Interviewer: The target is an N-acetyltransferase from Sphingomonadales, or possibly one domain of it: MTAPLLTTERFELWLPQAEDLEGLYRLTEDEETRRFLGGAVADRTDSFGRLLKNAGCWSLYGYGTFAVRPRGETELIANCGVFHTWRGLPGLDDVAEGGWIVRKDWWGRGVAGEVMRCALDWFDATHGAPRVACMIEEGNTASERVAASLGFVEYHRHQDPDGHYLRLYERSGCRT

The starting minibinder is: MTLLERLERLKVQFADSADVVAQLERIIAAYKRNGGAEESPELQDEFDKLIELRREYARRKRQQ

The two are predicted to dock like this:
């Protein structure tokens, strides 16, 4: 019988499954959500690519993002965790990166914070507490508050070719 | 871990910066005043102050 890898007070954190495609697509149906994902598209082709990339992270590195469900439910309402990345940006090649996407009807309810505290605790214990980076578009204050609550500190501000500013954060793992 | 437990750990992690510790203490106080709610206007405001504090430090460091 399949079970979630982790649980929190309100949520179950599941490894990626093929059945997640529709739920992942619905996370990005909202235009405001897509704006903060660097121009993500609202189609299943894009969601499929993200699903396979995450499954690849889990297979190759032993960590990735979780499909997040309310406890006892099957509906995917968030995709959050620590994944492996190569972005070609300062400090973001061959590193662990934290990320969180929460479906808009769950915003303002502490979902990302609750889930990411659990995911990062697991990641540190399982993978030796390495540095974790994250990347947040300037103006996304809700995500910046989540990052601050998790101990992320800005180390760089980057302007991409489209003129958008990204703030790059890093978090040192627990020492010994 | 709970948000409170996390905030207390952050105070230890950033103990070499008195300004950060003081702001984290204000965040903890706001959290408690709001009955442990993780999303409130007061708590959001106190986190915004932490973010600006770290941003101002980075700005000043670049000017040196």
């Amino acid at each position: 019988m399949t079970a979630p890898l982790l649980t929190t007070e309100r949520f179950e954190l599941w490894l990626p499954q093929a059945e997640d495609l529709e739920g992942l697509y619905r996370l990005t149906e909202d235009e405001e959500t897509r704006r903060f994902l660097g121009g993500a598209v609202a189609d299943r082709t894009d969601s499929f690519g993200r699903l396979l990339k995450n499954a690849g992270c889990w297979s190759l590195y032993g960590y990735g993002t979780f499909a997040v469900r309310p406890r006892g439910e099957t509906e995917l309402i968030a995709n959050c965790g620590v994944f492996h990345t190569w972005r070609g940006l300062p400090g973001l090649d061959d590193v662990a990166e934290g990320g969180w996407i929460v479906r808009k009807d769950w915003w303002g309810r502490g979902v990302a914070g609750e889930v990411m505290r659990c995911a990062l605790d697991w990641f540190d214990a399982t993978h030796g507490a390495p540095r974790v980076a994250c990347m947040i578009e300037e103006g996304n204050t809700a995500s910046e508050r989540v990052a601050a609550s998790l101990g992320f500190v800005e180390y760089h501000r980057h302007q991409d070719p489209d003129g958008h500013y990204l703030r790059l954060y890093e978090r040192s793992g627990c020492r010994t | 871990m709970t948000l409170l437990e996390r905030l207390e750990r952050l105070k230890v992690q950033f103990a070499d910066s008195a300004d950060v510790v003081a702001q984290l203490e204000r965040i903890i106080a706001a959290y408690k005043r709001n009955g442990g709610a993780e999303e409130s206007p007061e708590l959001q405001d106190e986190f915004d102050k932490l973010i600006e504090l770290r941003r101002e430090y980075a700005r000043r460091k670049r000017q040196q």

Designer: All structures and binding effects here are computed, and none is measured.

Interviewer: The starting design is our template. Is predicted binding preserved with serine in place of its Glu39?

Designer: No, it's sharply reduced. Glu39 sits in a binder loop and lies against the target's Gly108, Arg109 and Gly110. The mutant has no reliable docked structure, so I can only infer that serine is too short, or lacks a useful charge. We keep Glu39.

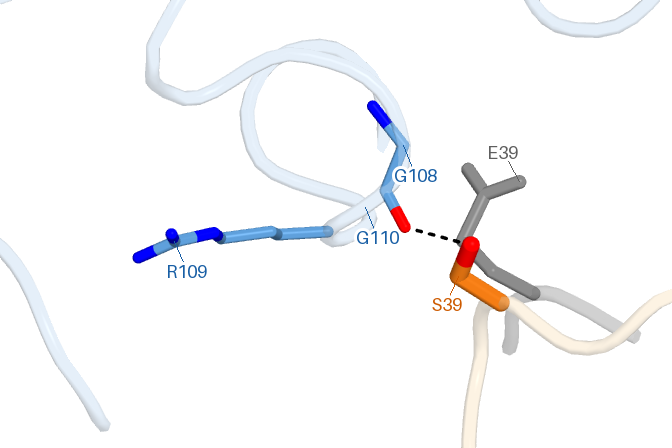
Serine in place of Glu39 beside target Gly108, Arg109 and Gly110, with the old side chain gray, the new one orange and the target's residues blue. Dashes in these pictures mark polar contacts in a single prediction; the text goes by what most predictions agree on, which may be fewer bonds.

Interviewer: Consider lysine in place of Arg6, alanine in place of Leu10 and tyrosine in place of Arg54. Do they raise, lower or preserve predicted binding?

Designer: They lower it. In the first helix, Lys6 remains a positive charge near target Arg171, and Ala10 loses leucine's contact with target Gly151. In the third helix, Tyr54 still meets target Val153 and adds Ala148. Lost bulk at position 10 may hurt, but the changes can't be separated. None is kept.

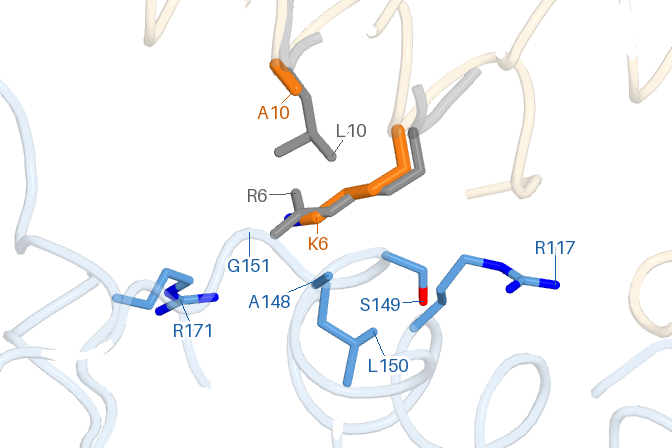
Lysine in place of Arg6 and alanine in place of Leu10, with target Arg117, Leu150, Gly151 and Arg171.

Interviewer: Judge serine in place of Arg6 on its own. Does predicted binding drop?

Designer: No, it climbs. Serine still touches target Arg117, but puts no positive charge near Arg171, which probably relieves repulsion. The binder's Arg9 also gains a salt bridge to target Asp121, while its Met1 loses a backbone hydrogen bond there. This becomes the template.

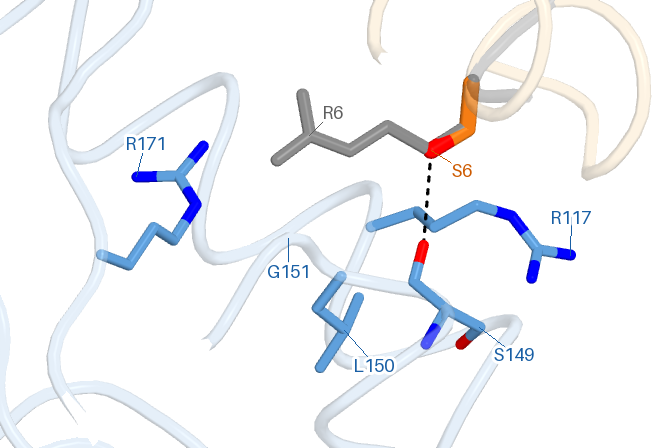
Serine in place of Arg6, with target Arg117 and Arg171.

Interviewer: Is a mutant with glutamine in place of Ser6, leucine in place of Gln44 and glutamine in place of Arg54 predicted to bind more strongly?

Designer: Yes, it appears to. Gln6 keeps the Arg117 contact and adds hydrogen bonds to the backbone of target Ser149 and Leu150. Gln54 trades contact with Val153 for packing and a backbone hydrogen bond at target Ala148. Leu44, in the third helix, rests on target Arg145 as glutamine does. The binder's Gln13 also gains a bond to the Gly151 backbone. Neutral amides plausibly suit this exposed backbone, though no single change can claim the gain. All three enter the template.

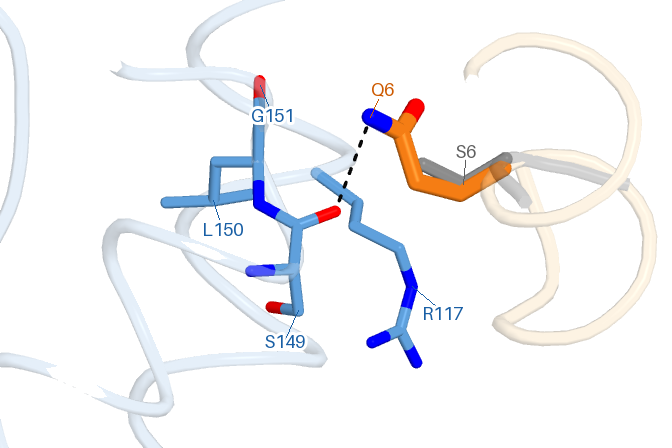
Glutamine in place of Ser6, with target Arg117, Ser149 and Leu150.

Interviewer: Take lysine in place of Gln6, serine in place of Ala58 and glutamine in place of Arg62. Does predicted binding retain, exceed or fall short of the template's?

Designer: It falls short. Ser58 and Gln62, late in the third helix, turn glancing contacts into hydrogen bonds with the backbone of target Glu154 and Tyr155. But Lys6 gives up both glutamine bonds and returns positive charge near Arg171, and the binder's Gln54 loses its bond too. Those losses seem to outweigh the gains, so the template stays.

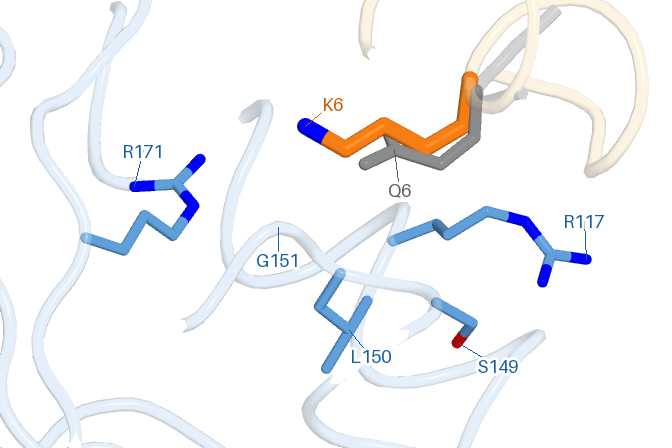
Lysine in place of Gln6, with target Arg117, Ser149, Leu150 and Arg171.

Interviewer: Is predicted binding preserved with asparagine in place of Gln6?

Designer: Yes, essentially. The shorter amide still touches Arg117 and bonds to the Ser149 backbone. It misses Leu150, but the binder's Arg9 picks up that bond, perhaps compensating. With no clear gain, Gln6 stays.

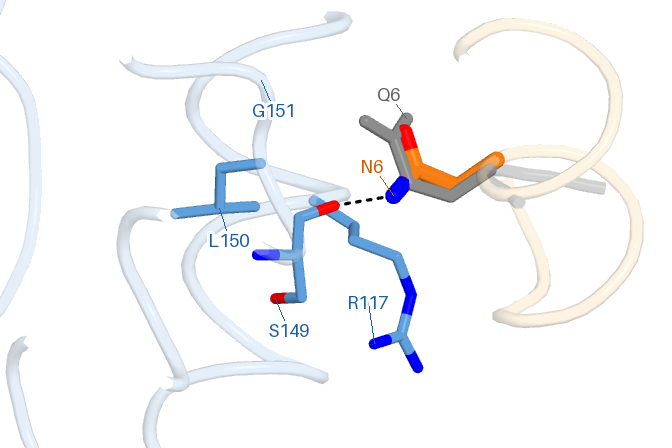
Asparagine in place of Gln6, with target Arg117, Ser149 and Leu150.

Interviewer: Consider glycine in place of Ala15. What does it do to predicted binding?

Designer: It preserves it. Neither residue makes lasting contact with the target from this loop after the first helix, so the missing methyl group seems to matter little. We stay with alanine.

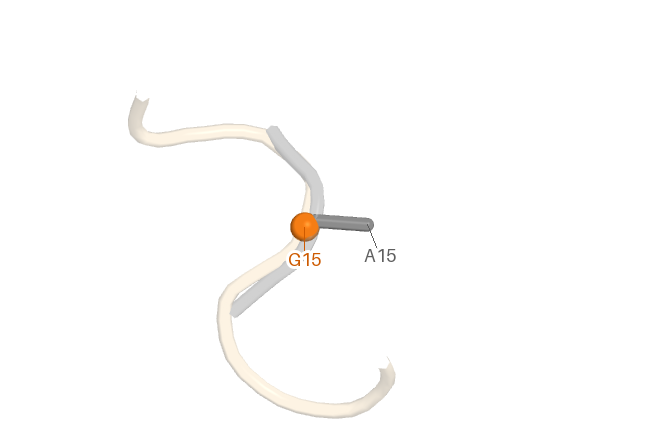
Glycine in place of Ala15, with no target residue near enough to draw.

Interviewer: Judge glutamine in place of Glu38, isoleucine in place of Leu44 and lysine in place of Gln54. Does predicted binding drop?

Designer: Yes, steeply, and the model finds no dependable arrangement for the complex. In the template, Glu38 forms a salt bridge from its loop to target Arg117, Leu44 rests on Arg145, and Gln54 bonds to Ala148. The mutant removes a negative charge and adds a positive one, which may suit this arginine-rich surface poorly, and isoleucine is less comfortable in a helix. The cause is unresolved, and we keep none.

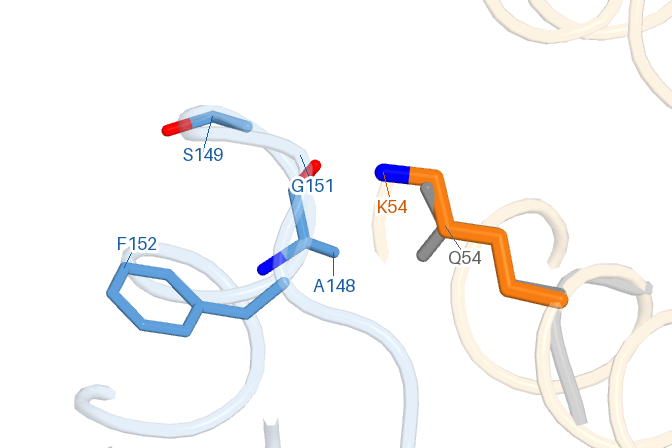
Lysine in place of Gln54, laid onto the template's pose beside target Ala148 and Ser149.

Interviewer: Is phenylalanine in place of Leu3 predicted to bind more strongly?

Designer: No, it appears comparable. Both side chains lie against target Arg117 from the start of the first helix, and the binder's Gln6 loses its bond to Leu150. The ring offers no evident advantage, so Leu3 remains.

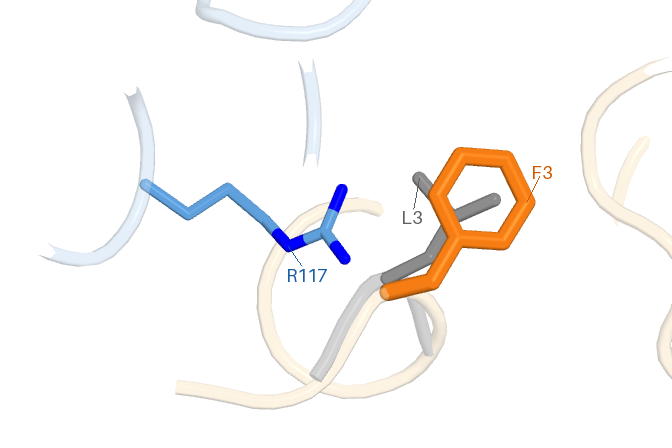
Phenylalanine in place of Leu3, with target Arg117.

Interviewer: With aspartate in place of Glu38, how does predicted binding compare with the template's?

Designer: It matches it, roughly. The shorter acid loses the salt bridge to Arg117 and only grazes target Gly110. That bridge therefore looks dispensable, although the negative charge may still help. The template keeps Glu38.

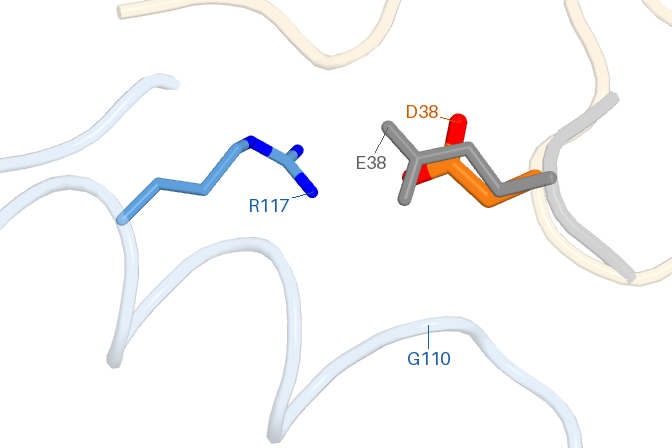
Aspartate in place of Glu38, with target Gly110 and Arg117.

Interviewer: Is predicted binding preserved with leucine in place of Gln13, leucine in place of Glu39 and glutamate in place of Arg55?

Designer: No, it's greatly reduced, with no trustworthy complex to inspect. In the template, Gln13 and Glu39 bond to the backbone of target Gly151 and Gly110, which leucine side chains can't do. Arg55, in the third helix, forms salt bridges with target Glu144 and Glu154, so glutamate there would face two like charges. Any of these could contribute, and all are dropped.

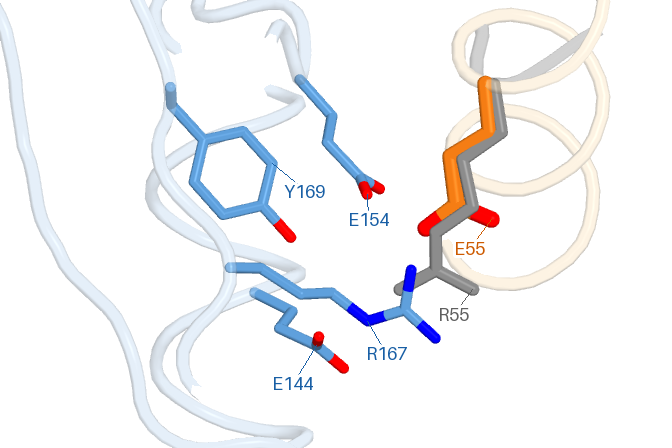
Glutamate in place of Arg55, laid onto the template's pose near target Glu144, Glu154 and Arg167.

Interviewer: Consider histidine in place of Arg9, leucine in place of Glu39 and alanine in place of Leu44. Which way does predicted binding move?

Designer: Down, by a lot. His9 still touches target Cys174, Ala44 still meets Arg145, and Leu39 still lies along Gly108 to Gly110. However, the hydrogen bond to Gly110 goes, as do both of the binder's Gln6 bonds. As with serine at position 39, the acid is missing, which suggests bulk alone isn't enough there, though the other changes may share the blame. The template stands.

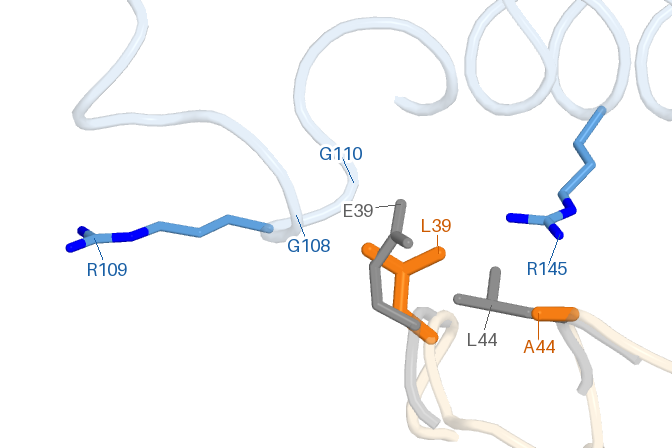
Leucine in place of Glu39 and alanine in place of Leu44, with target Gly108, Arg109, Gly110 and Arg145.

Interviewer: Judge tyrosine in place of Thr2, arginine in place of Leu3 and tryptophan in place of Arg55. Does predicted binding drop?

Designer: Yes, heavily, and the docking is too uncertain to read. In the template, Thr2 brushes target Arg117 and Leu3 rests against it, so Arg3 could bring like charges together. Tryptophan can't replace Arg55's salt bridges either. We take none forward.

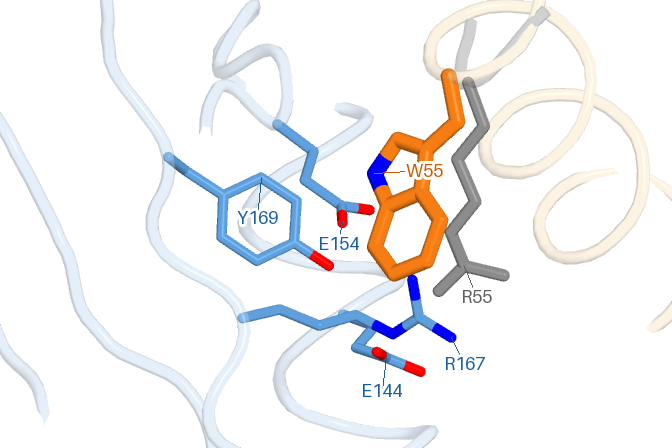
Tryptophan in place of Arg55, laid onto the template's pose near target Glu144, Glu154 and Arg167.

Interviewer: Is a mutant with glutamate in place of Phe14, isoleucine in place of Leu50 and glutamine in place of Arg55 predicted to bind more strongly?

Designer: No, it appears to bind far more weakly, and its placement is unreliable. Phe14 normally covers target Val153, a nonpolar contact ill suited to glutamate, while Leu50 only skims Ala148. Glutamine lacks Arg55's charge. I suspect positions 14 and 55, but can't divide the loss between them. The template is unchanged.

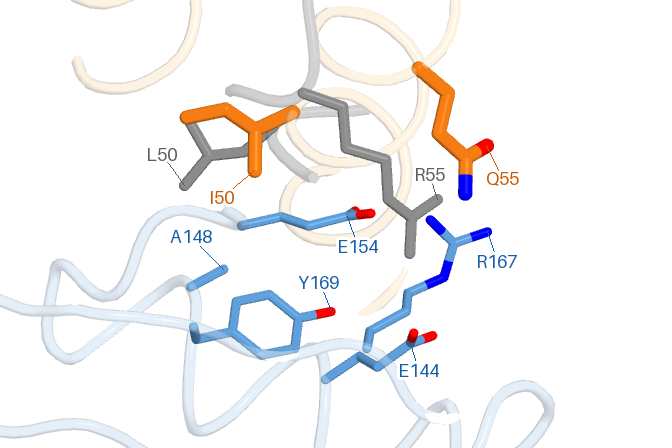
Glutamine in place of Arg55 and isoleucine in place of Leu50, laid onto the template's pose near target Glu144, Ala148 and Glu154.

Interviewer: Does methionine in place of Leu10 retain, exceed or fall short of the template's predicted binding?

Designer: It retains it. Methionine keeps leucine's contact with target Ser149 and also reaches Gly151. Either sizeable nonpolar side chain seems to serve, and Leu10 stays.

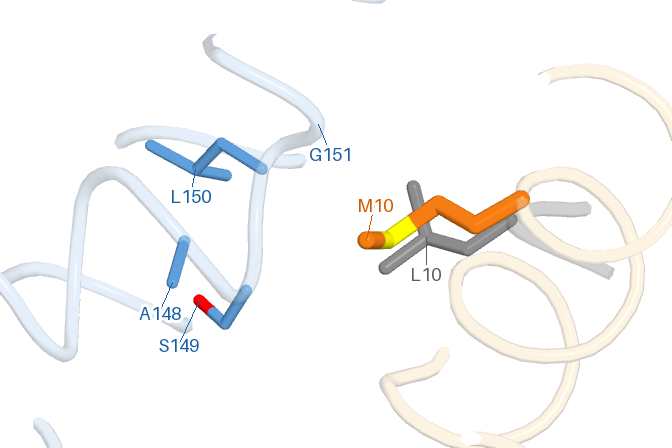
Methionine in place of Leu10, with target Ser149 and Gly151.

Interviewer: Is predicted binding preserved with lysine in place of Gln6, leucine in place of Gln54 and aspartate in place of Arg55?

Designer: No, it's much reduced. Lys6 again sits near target Arg171 without glutamine's hydrogen bonds. Leu54 touches Ala148 and Val153 but loses the backbone bond. Asp55 gains a salt bridge to target Arg167, yet forfeits those to Glu144 and Glu154 and puts negative charge near the latter. That looks like a poor trade, and none of the three is kept.

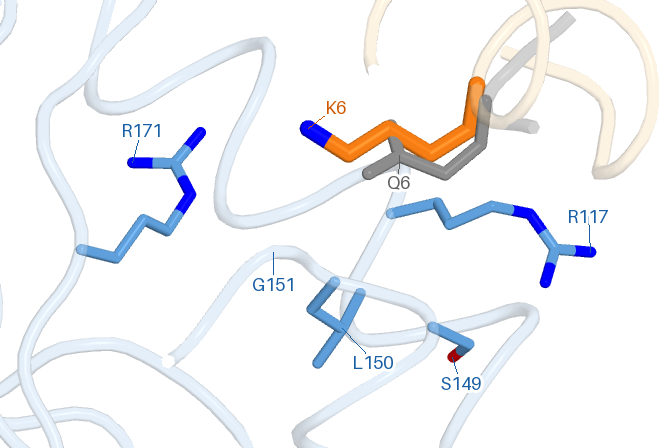
Lysine in place of Gln6, with target Arg117, Ser149, Leu150 and Arg171.

Interviewer: Consider isoleucine in place of Leu3, glutamate in place of Gln13 and histidine in place of Arg62. Do they raise, lower or preserve predicted binding?

Designer: They lower it. Ile3 still meets Arg117, and His62 loses only faint contacts with Glu154 and Tyr155. Glu13 loses the bond to the Gly151 backbone, plausibly because glutamate lacks an amide's hydrogen bond donor, and the binder's Gln54 loses its bond to Ala148. Those losses may explain the decline, and the template stays.

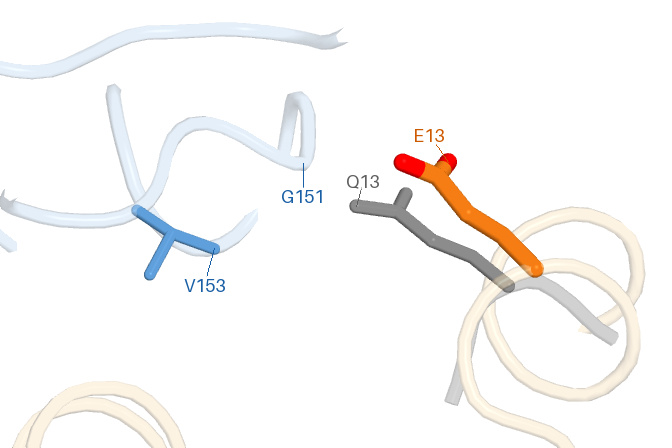
Glutamate in place of Gln13, with target Gly151 and Val153.

Interviewer: Which design is best overall?

Designer: The template with glutamine in place of Arg6, leucine in place of Gln44 and glutamine in place of Arg54. It is predicted to bind far better than the start, with a confidently modelled interface: MTLLEQLERLKVQFADSADVVAQLERIIAAYKRNGGAEESPELLDEFDKLIELQREYARRKRQQ

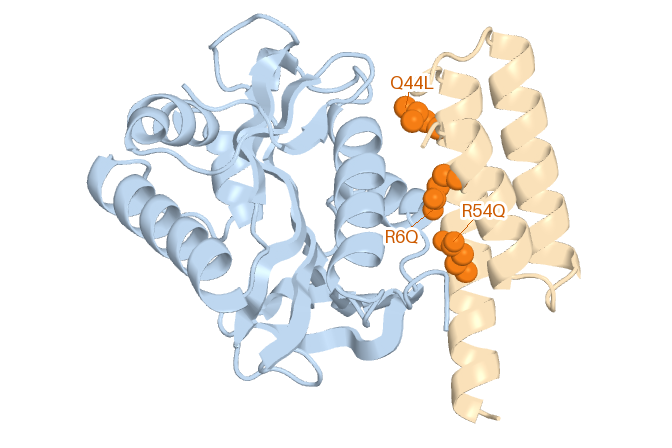
The whole final complex, with the target pale blue, the binder pale orange and the side chains that differ from the start as orange spheres.

Interviewer: What does this target want from a binder?

Designer: The predictions favor a neutral polar side chain at binder position 6, and amides at 13 and 54, to meet the target's backbone from Ala148 to Gly151. They favor Glu39 against the loop from Gly108 to Gly110, and Arg55 between Glu144 and Glu154. Every mutant that replaces Arg55 fares far worse, though always alongside other changes.

Nonpolar binder residues supply the packing: Leu3 on Arg117, Leu10 on Ser149, Phe14 on Val153, and Leu44, Phe47 and Ile51 around Arg145, which also pairs with the binder's Asp48. Phe47, Asp48 and Ile51 are never varied, so their importance is inferred from contacts alone.

Conservative changes look tolerable at positions 3, 10, 15 and 38. The predictions argue against positive charge at position 6, losing the acid at 39, and neutralizing or reversing the charge at 55.